The target is a DUF3850 domain-containing protein from Gammaproteobacteria, possibly just one domain of it.

Target sequence: MKKHELKIDSILYKAVRTGVKTAEIRKDDRNYQVGDILIFSPVDNLTQKSVSPDFCCREVTHKLDGGQYGIEKGYCLLSMKNI

Starting minibinder: SLRAKFSVLYWMAKQLARARRAGDEAAIAHVKREIGKVLRRIVAEPGVTPELIKEELEIAARLDPANGEPQDVDSEEVKEEAYQFAVAALKAHQ

Folding the sequences together gives this model.
């Protein structure tokens, strides 16, 4: 089990925070695994600066490797749930 | 999973230590609220004891990526504070 601290656009952060967004697409440069923890921090997408000290945590429940279903090879789709 | 809850609790206790050092009152308040949420979920699990809490926090600290990271927090202090939070929540639940 690894914890991955991820910056996310503040608009998308709100969707994760409220439970509306339950999946995340990422470049698989961190070797995400089922059971890993995603820790999202909201940033301004243009400046990459933090917009607040808020964070939310999710547990990875499924990993779909890219190169299929229109997802680029080297990326993955991560399904996630509340902790 | 209960393992995930303790892993997050340990991580949040690190953030609390960092926020206190920075004097960031907004971050302190936010982290404390999130700690409270995860603690309520931990104590709702059957079979949680002070011994289990201690064991899980040792695992959480060991699994925390330490290599190559700056040592800006004391892992033993973080474990101790997380332990005290969890034991207090367990007593309040019972």
């Amino acid at each position: 089990m690894k914890k991955h601290e991820l910056k996310i656009d503040s608009i998308l952060y709100k969707a994760v925070r409220t439970g509306v967004k339950t999946a995340e697409i990422r470049k698989d440069d961190r070797n995400y695994q089922v059971g890993d923890i995603l820790i999202f921090s909201p940033v301004d997408n243009l400046t990459q600066k933090s917009v607040s000290p808020d964070f939310c945590c999710r547990e990875v429940t499924h990993k779909l490797d890219g190169g299929q279903y229109g997802i680029e090879k080297g990326y993955c789709l991560l399904s996630m749930k509340n902790i | 999973s209960l393992r995930a809850k303790f892993s997050v609790l340990y991580w949040m206790a690190k953030q609390l230590a960092r926020a206190r050092r920075a004097g960031d009152e907004a971050a302190i308040a936010h982290v404390k609220r999130e700690i409270g949420k995860v603690l309520r979920r931990i104590v709702a699990e059957p079979g949680v004891t002070p011994e289990l809490i201690k064991e899980e926090l040792e695992i959480a600290a060991r699994l925390d990526p330490a290599n190559g990271e700056p040592q800006d927090v004391d892992s033993e202090e973080v474990k101790e504070e997380a332990y005290q939070f969890a034991v207090a929540a367990l007593k309040a639940h019972q």

Every structure and binding effect described here is a computational prediction, not a measurement.

Q: Met12, in the binder's first helix, rests against the target's Phe55. What happens with glutamine in its place?

A: The modelled interaction gets much weaker, so the starting sequence remains the working design. Gln12 still reaches Phe55, but a polar amide is probably a poorer partner for an aromatic ring than methionine's greasy side chain.

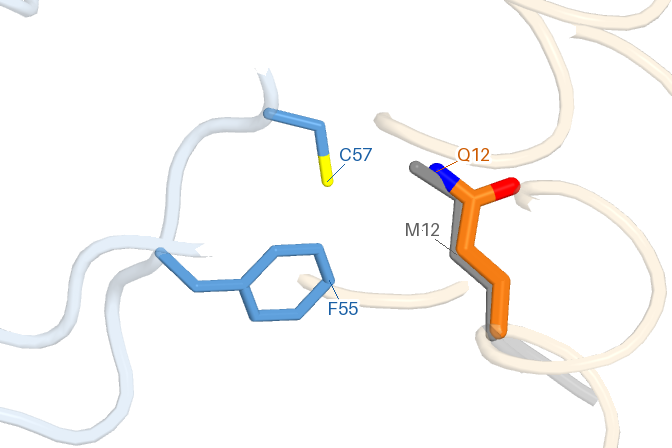
Glutamine in place of Met12 near the target's Phe55 and Cys57, with the old side chain gray, the new one orange and target residues blue. Throughout, dashed lines are the polar contacts of just the one model drawn; the text goes by what most predictions agree on, which may be fewer bonds.

Q: The binder's Arg3, in the same helix, lies against the target's Met1. How does isoleucine do there?

A: It ranks about level and is not kept. Ile3 also touches Met1, suggesting that this contact needs no charge. The binder's Ser7 loses its hydrogen bond to the target's Lys3 at no apparent cost.

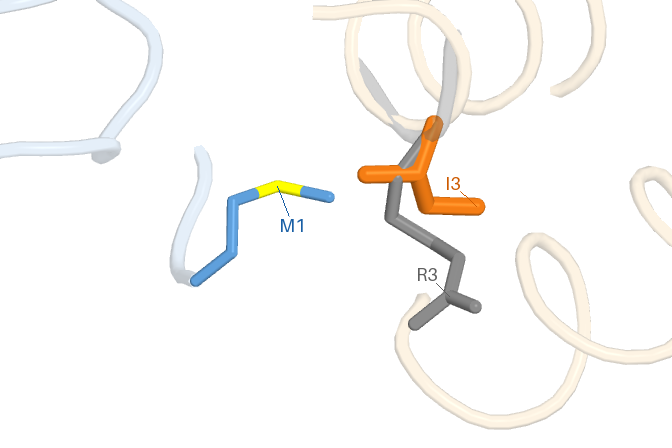
Isoleucine in place of Arg3, with the target's Met1.

Q: What about glutamine in place of the binder's Ser7, which hydrogen-bonds to the target's Lys3?

A: The ranking hardly moves, and serine stays. The longer Gln7 keeps the bond and adds packing against the target's Met1, Lys3 and Ile37, but extra contact here brings no predicted benefit.

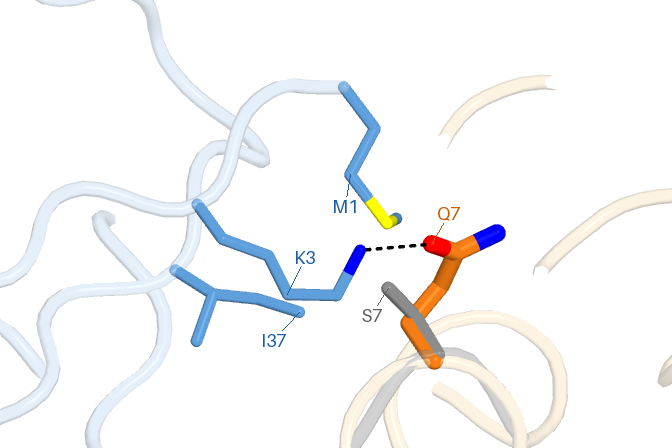
Glutamine in place of Ser7, with the target's Met1, Lys3 and Ile37.

Q: Asp74 sits in a binder loop with no lasting target contact. What does serine do in its place?

A: The design scores about the same, so Asp74 stays. Ser74 makes no steady contact either. Elsewhere, the binder's His30 loses its hydrogen bond to the target's Asp54 and its hold on Phe55, a shift the local contacts don't explain.

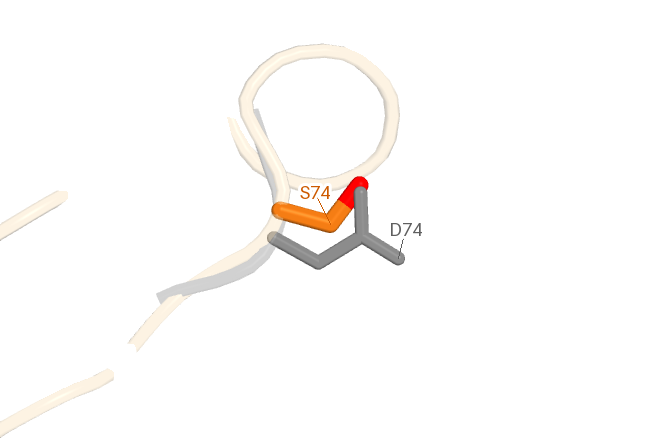
Serine in place of Asp74, with no target residue close enough to draw.

Q: The binder's Lys5, in the first helix, leans on Ile83, the target's last residue. How does asparagine compare?

A: It is less likely to bind, by the model, and is dropped. Asn5 only grazes Ile83. The binder's Val8 also loses contact with the target's Ile37 and Ile83, and its Ser1 loses a backbone hydrogen bond to the target's Glu59. Asparagine is shorter and less suited to helices, so it may unsettle this whole end.

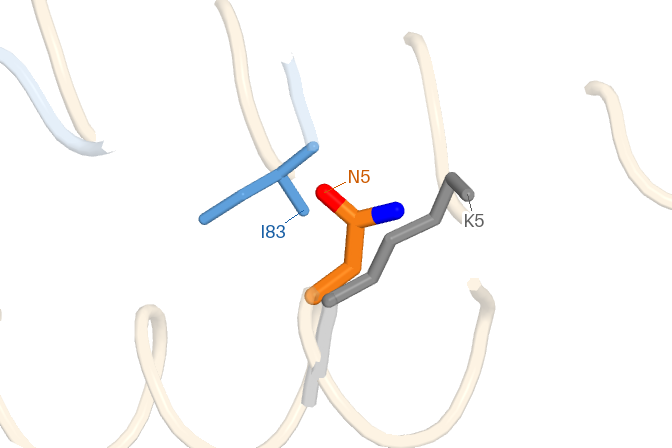
Asparagine in place of Lys5, with the target's Ile83.

Q: Ala26, in the binder's second helix, just brushes the target's Pro53. What comes of arginine in its place?

A: The modelled interaction gets stronger, and Arg26 joins the working design. It packs against Pro53, probably because its long carbon stem spans a gap that alanine's methyl group cannot.

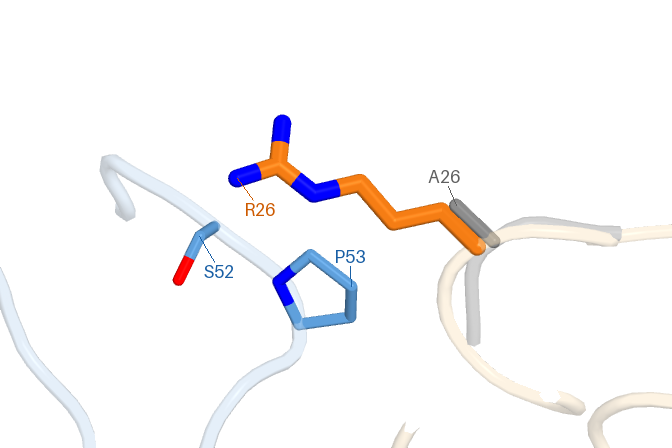
Arginine in place of Ala26, with the target's Ser52 and Pro53.

Q: In this design, the binder's Arg3 only skims the target's Met1. How does tyrosine fare there?

A: It scores below the working design, and arginine stays. Tyr3 touches Met1 just as lightly, so the contacts don't explain the drop. Since isoleucine was tolerated earlier, lost charge alone is an unlikely cause.

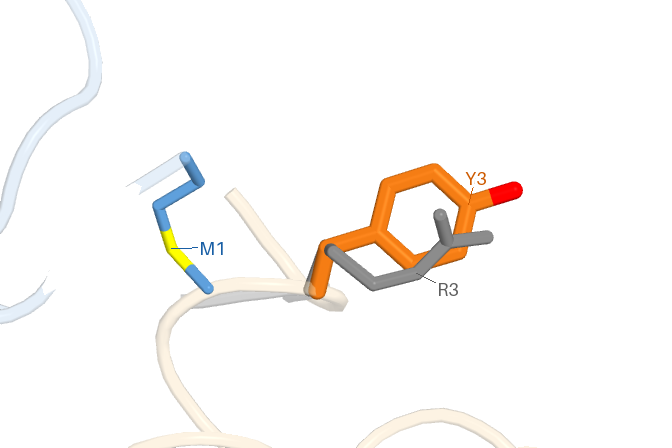
Tyrosine in place of Arg3, with the target's Met1.

Q: What happens with serine in place of Pro65, a binder loop residue with no steady target contact?

A: The ranking is essentially unchanged, and proline stays. Ser65 has no steady partner either, but its neighbours trade contacts. The binder's Asn67 gains a hydrogen bond to the backbone of the target's Met1, while its Asp64 loses a salt bridge to the target's Lys3. The changes may cancel out.

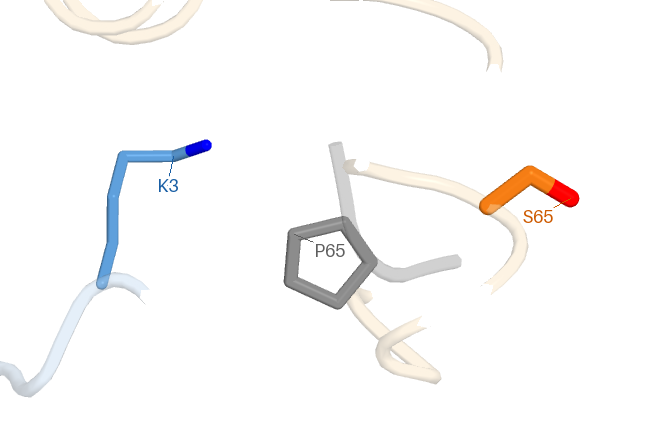
Serine in place of Pro65, with the target's Lys3.

Q: The binder's Ala27 sits against the target's Pro53. What does asparagine in its place do?

A: This design ranks lower and is set aside. Asn27 still touches Pro53, but the binder's Arg26 no longer does, and its Glu34 comes near the target's Asp54, pairing negative charges. The larger, polar side chain may nudge the second helix out of position.

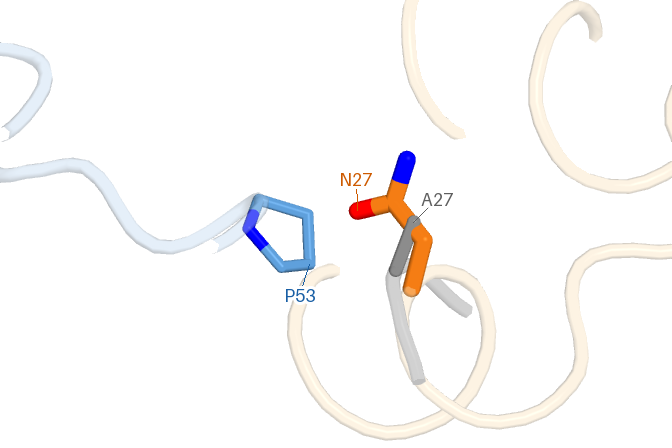
Asparagine in place of Ala27, with the target's Pro53.

Q: Ala4, in the binder's first helix, lightly touches the target's Met1, Ile37, Glu59 and Ile83. How does tryptophan do there?

A: It is far less likely to bind, by the model, so alanine stays. Trp4 packs against the target's Met1, Gly35 and Ile37, but its binder neighbours lose their grip: Ser1 on Glu59, Lys5 on Ile83 and Ser7 on Met1. The bulky ring probably props the helix away from the target.

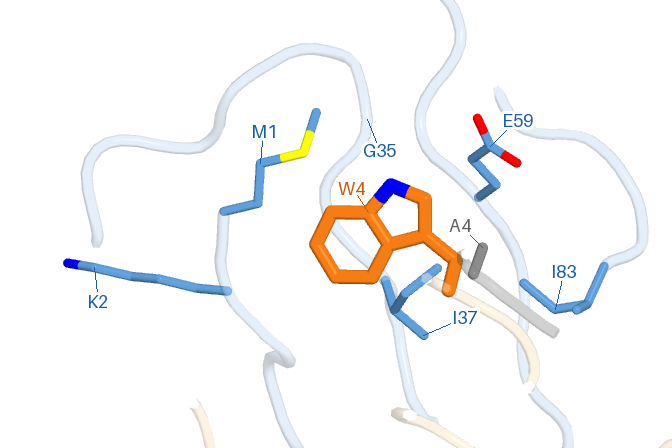
Tryptophan in place of Ala4, with target residues including Met1, Gly35 and Ile37.

Q: The binder's Val8 nestles among the target's Ile37, Cys57 and Ile83. What about tryptophan in its place?

A: The design scores far below the working design and is discarded. Trp8 leaves Ile37 and spreads across the target's Ile39, Phe55, Cys56, Cys57 and Ile83. The binder's Ala4 gains packing on Ile83, but its His30 loses hold of Phe55 and its Glu34 approaches the like-charged Asp54. The ring seems too large for a spot that fits valine.

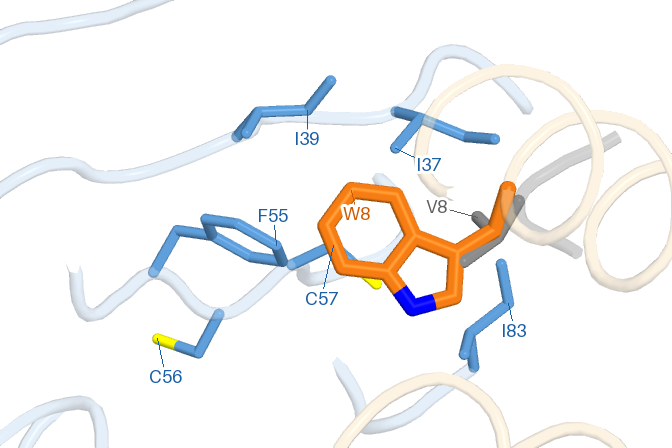
Tryptophan in place of Val8, with target residues including Ile39, Phe55, Cys57 and Ile83.

Q: The binder's Ser7 now touches the target's Met1 as well as hydrogen-bonding to its Lys3. How does alanine compare?

A: The two rank about equally, and serine stays. Ala7 keeps the Met1 contact but cannot make the hydrogen bond. Together with the glutamine trial, this suggests a forgiving position whose bond contributes little.

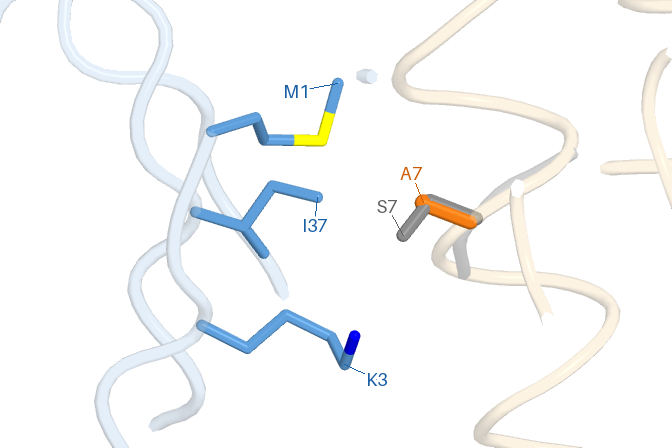
Alanine in place of Ser7, with the target's Met1, Lys3 and Ile37.

Q: His30, in the binder's second helix, packs against the target's Asp54 and Phe55, hydrogen-bonding to Asp54 and to the Phe55 backbone. What does tyrosine in its place bring?

A: It is more likely to bind, by the model, and Tyr30 enters the working design alongside Arg26. It gives up the Asp54 bond, keeps the other contacts, and adds packing and a hydrogen bond with the target's Arg17. The longer, hydroxyl-tipped ring probably helps by bridging the target's loop and the helix carrying Arg17.

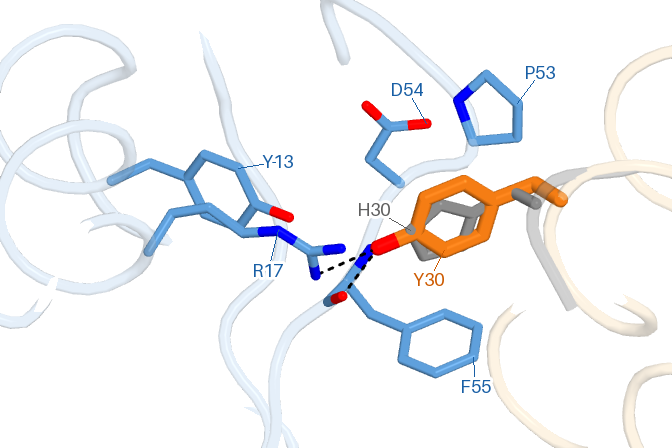
Tyrosine in place of His30, with the target's Tyr13, Arg17, Pro53, Asp54 and Phe55.

Q: The binder's Trp11 lies across the target's Lys3, Glu5, Ile39 and Phe55, and hydrogen-bonds to Glu5. What happens with asparagine there?

A: The design ranks far lower, and tryptophan stays. The model cannot place this binder with confidence, so its contacts are unknown. Tryptophan likely serves as an anchor, combining a broad nonpolar face with a hydrogen-bond donor in a way little asparagine cannot.

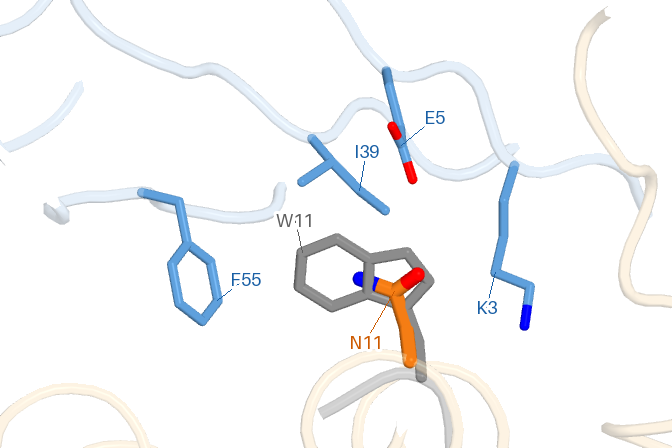
Asparagine in place of Trp11, with the target's Lys3, Glu5, Ile39 and Phe55.

Q: The binder's Glu34 forms a salt bridge with the target's Arg17 and touches Phe55. What if lysine takes its place, reversing the charge?

A: It scores roughly level and is not adopted. Lys34 pairs with the target's Asp54 instead, still touches Phe55 and hydrogen-bonds to its backbone. The binder's Tyr30 shifts toward Pro53, losing its Arg17 bond and its hold on Phe55, while its Ala4 gains contact with Ile83. With both charges available on the target nearby, one arrangement apparently stands in for the other.

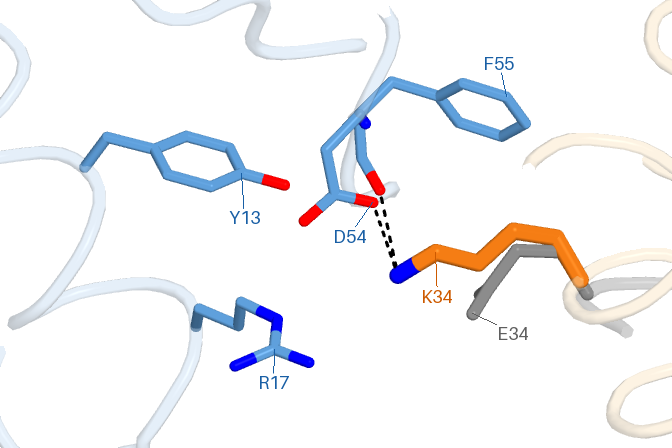
Lysine in place of Glu34, with the target's Tyr13, Arg17, Asp54 and Phe55.

Q: With Tyr30 present, the binder's Ala4 packs against the target's Ile37. How does tryptophan in place of Ala4 do in this setting?

A: The modelled interaction again gets much weaker, and alanine remains. Trp4 packs only against the target's Met1, while the binder's Ser1 loses its bonds to Glu59 and its Val8 comes off Ile37. The repeat supports the idea that this position has little room.

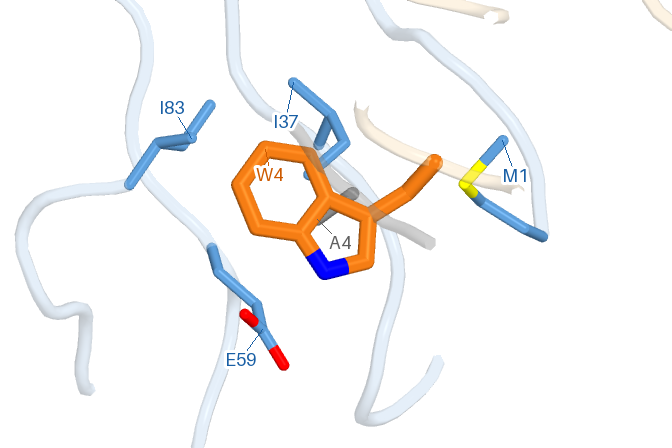
Tryptophan in place of Ala4, with the target's Met1, Ile37, Glu59 and Ile83.

Q: The binder's Ala17, in the first helix, has no regular target contact. What does arginine do in its place?

A: The ranking holds steady, and the substitution is left out. The new arginine finds no lasting partner, which probably explains the indifference. The binder's Tyr30 gains a hydrogen bond to the target's Tyr13, without predicted benefit.

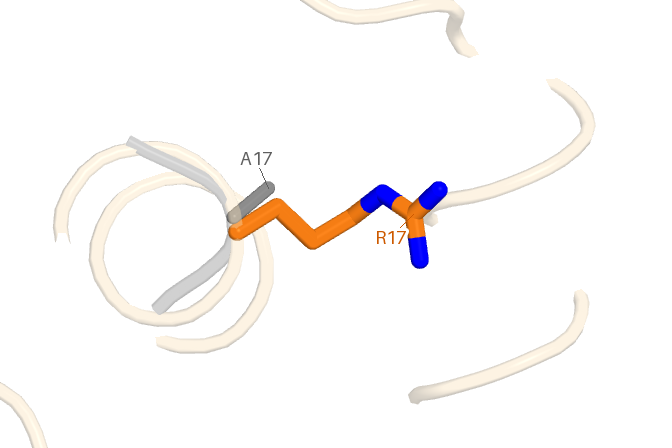
Arginine in place of Ala17, with no target residue close enough to draw.

Q: Leu63, in the binder's third helix, only grazes the target's Met1. How does arginine compare?

A: It is about as likely to bind, by the model, and leucine stays. Arg63 makes no steady contact. The binder's Arg26 gains a salt bridge to the target's Asp54, and its Tyr30 bonds to the target's Tyr13, but neither distant change shows in the ranking.

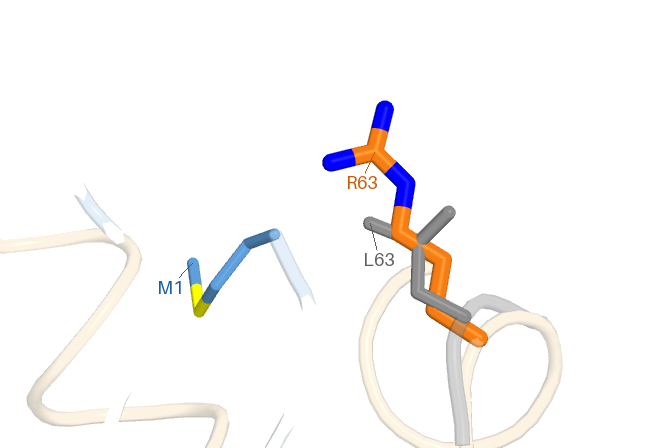
Arginine in place of Leu63, with the target's Met1.

The best design overall carries arginine in place of Ala26 and tyrosine in place of His30. It ranks far higher than the start, and its interface is predicted with confidence.

Final sequence: SLRAKFSVLYWMAKQLARARRAGDERAIAYVKREIGKVLRRIVAEPGVTPELIKEELEIAARLDPANGEPQDVDSEEVKEEAYQFAVAALKAHQ

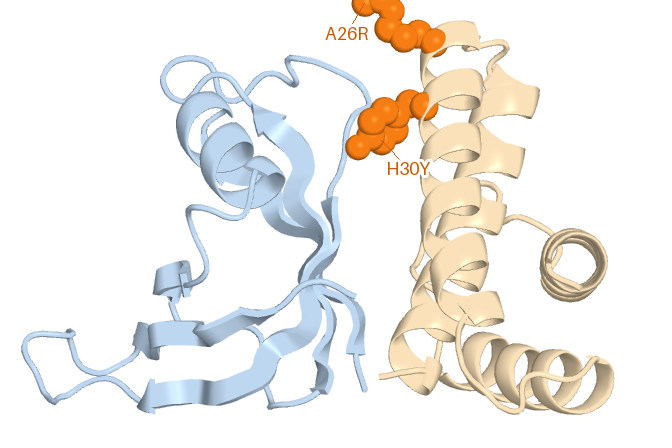
The final complex, with the target pale blue, the binder pale orange and the side chains that differ from the start as orange spheres.

The predictions favor a binder whose first helix fits closely against the target's strands. That means tryptophan at binder position 11, covering the target's Ile39 and Phe55 and bonding to its Glu5, with a compact hydrophobic residue at 8, a small one at 4, a long side chain at 5 to reach the target's Ile83, and a nonpolar one at 12 against its Phe55.

On the binder's second helix, they favor a long side chain at 26 and alanine at 27 against the target's Pro53, plus tyrosine at 30 linking the target's Phe55 and Arg17. Binder position 34 accepts either charge, position 7 is tolerant, and the substitutions tried away from the interface change little.

The substitutions to avoid, by the model, are bulky aromatics at binder positions 3, 4 and 8, and polar amides at 5, 11, 12 and 27. New contacts are not enough in themselves, especially when a side chain makes them by displacing its neighbours.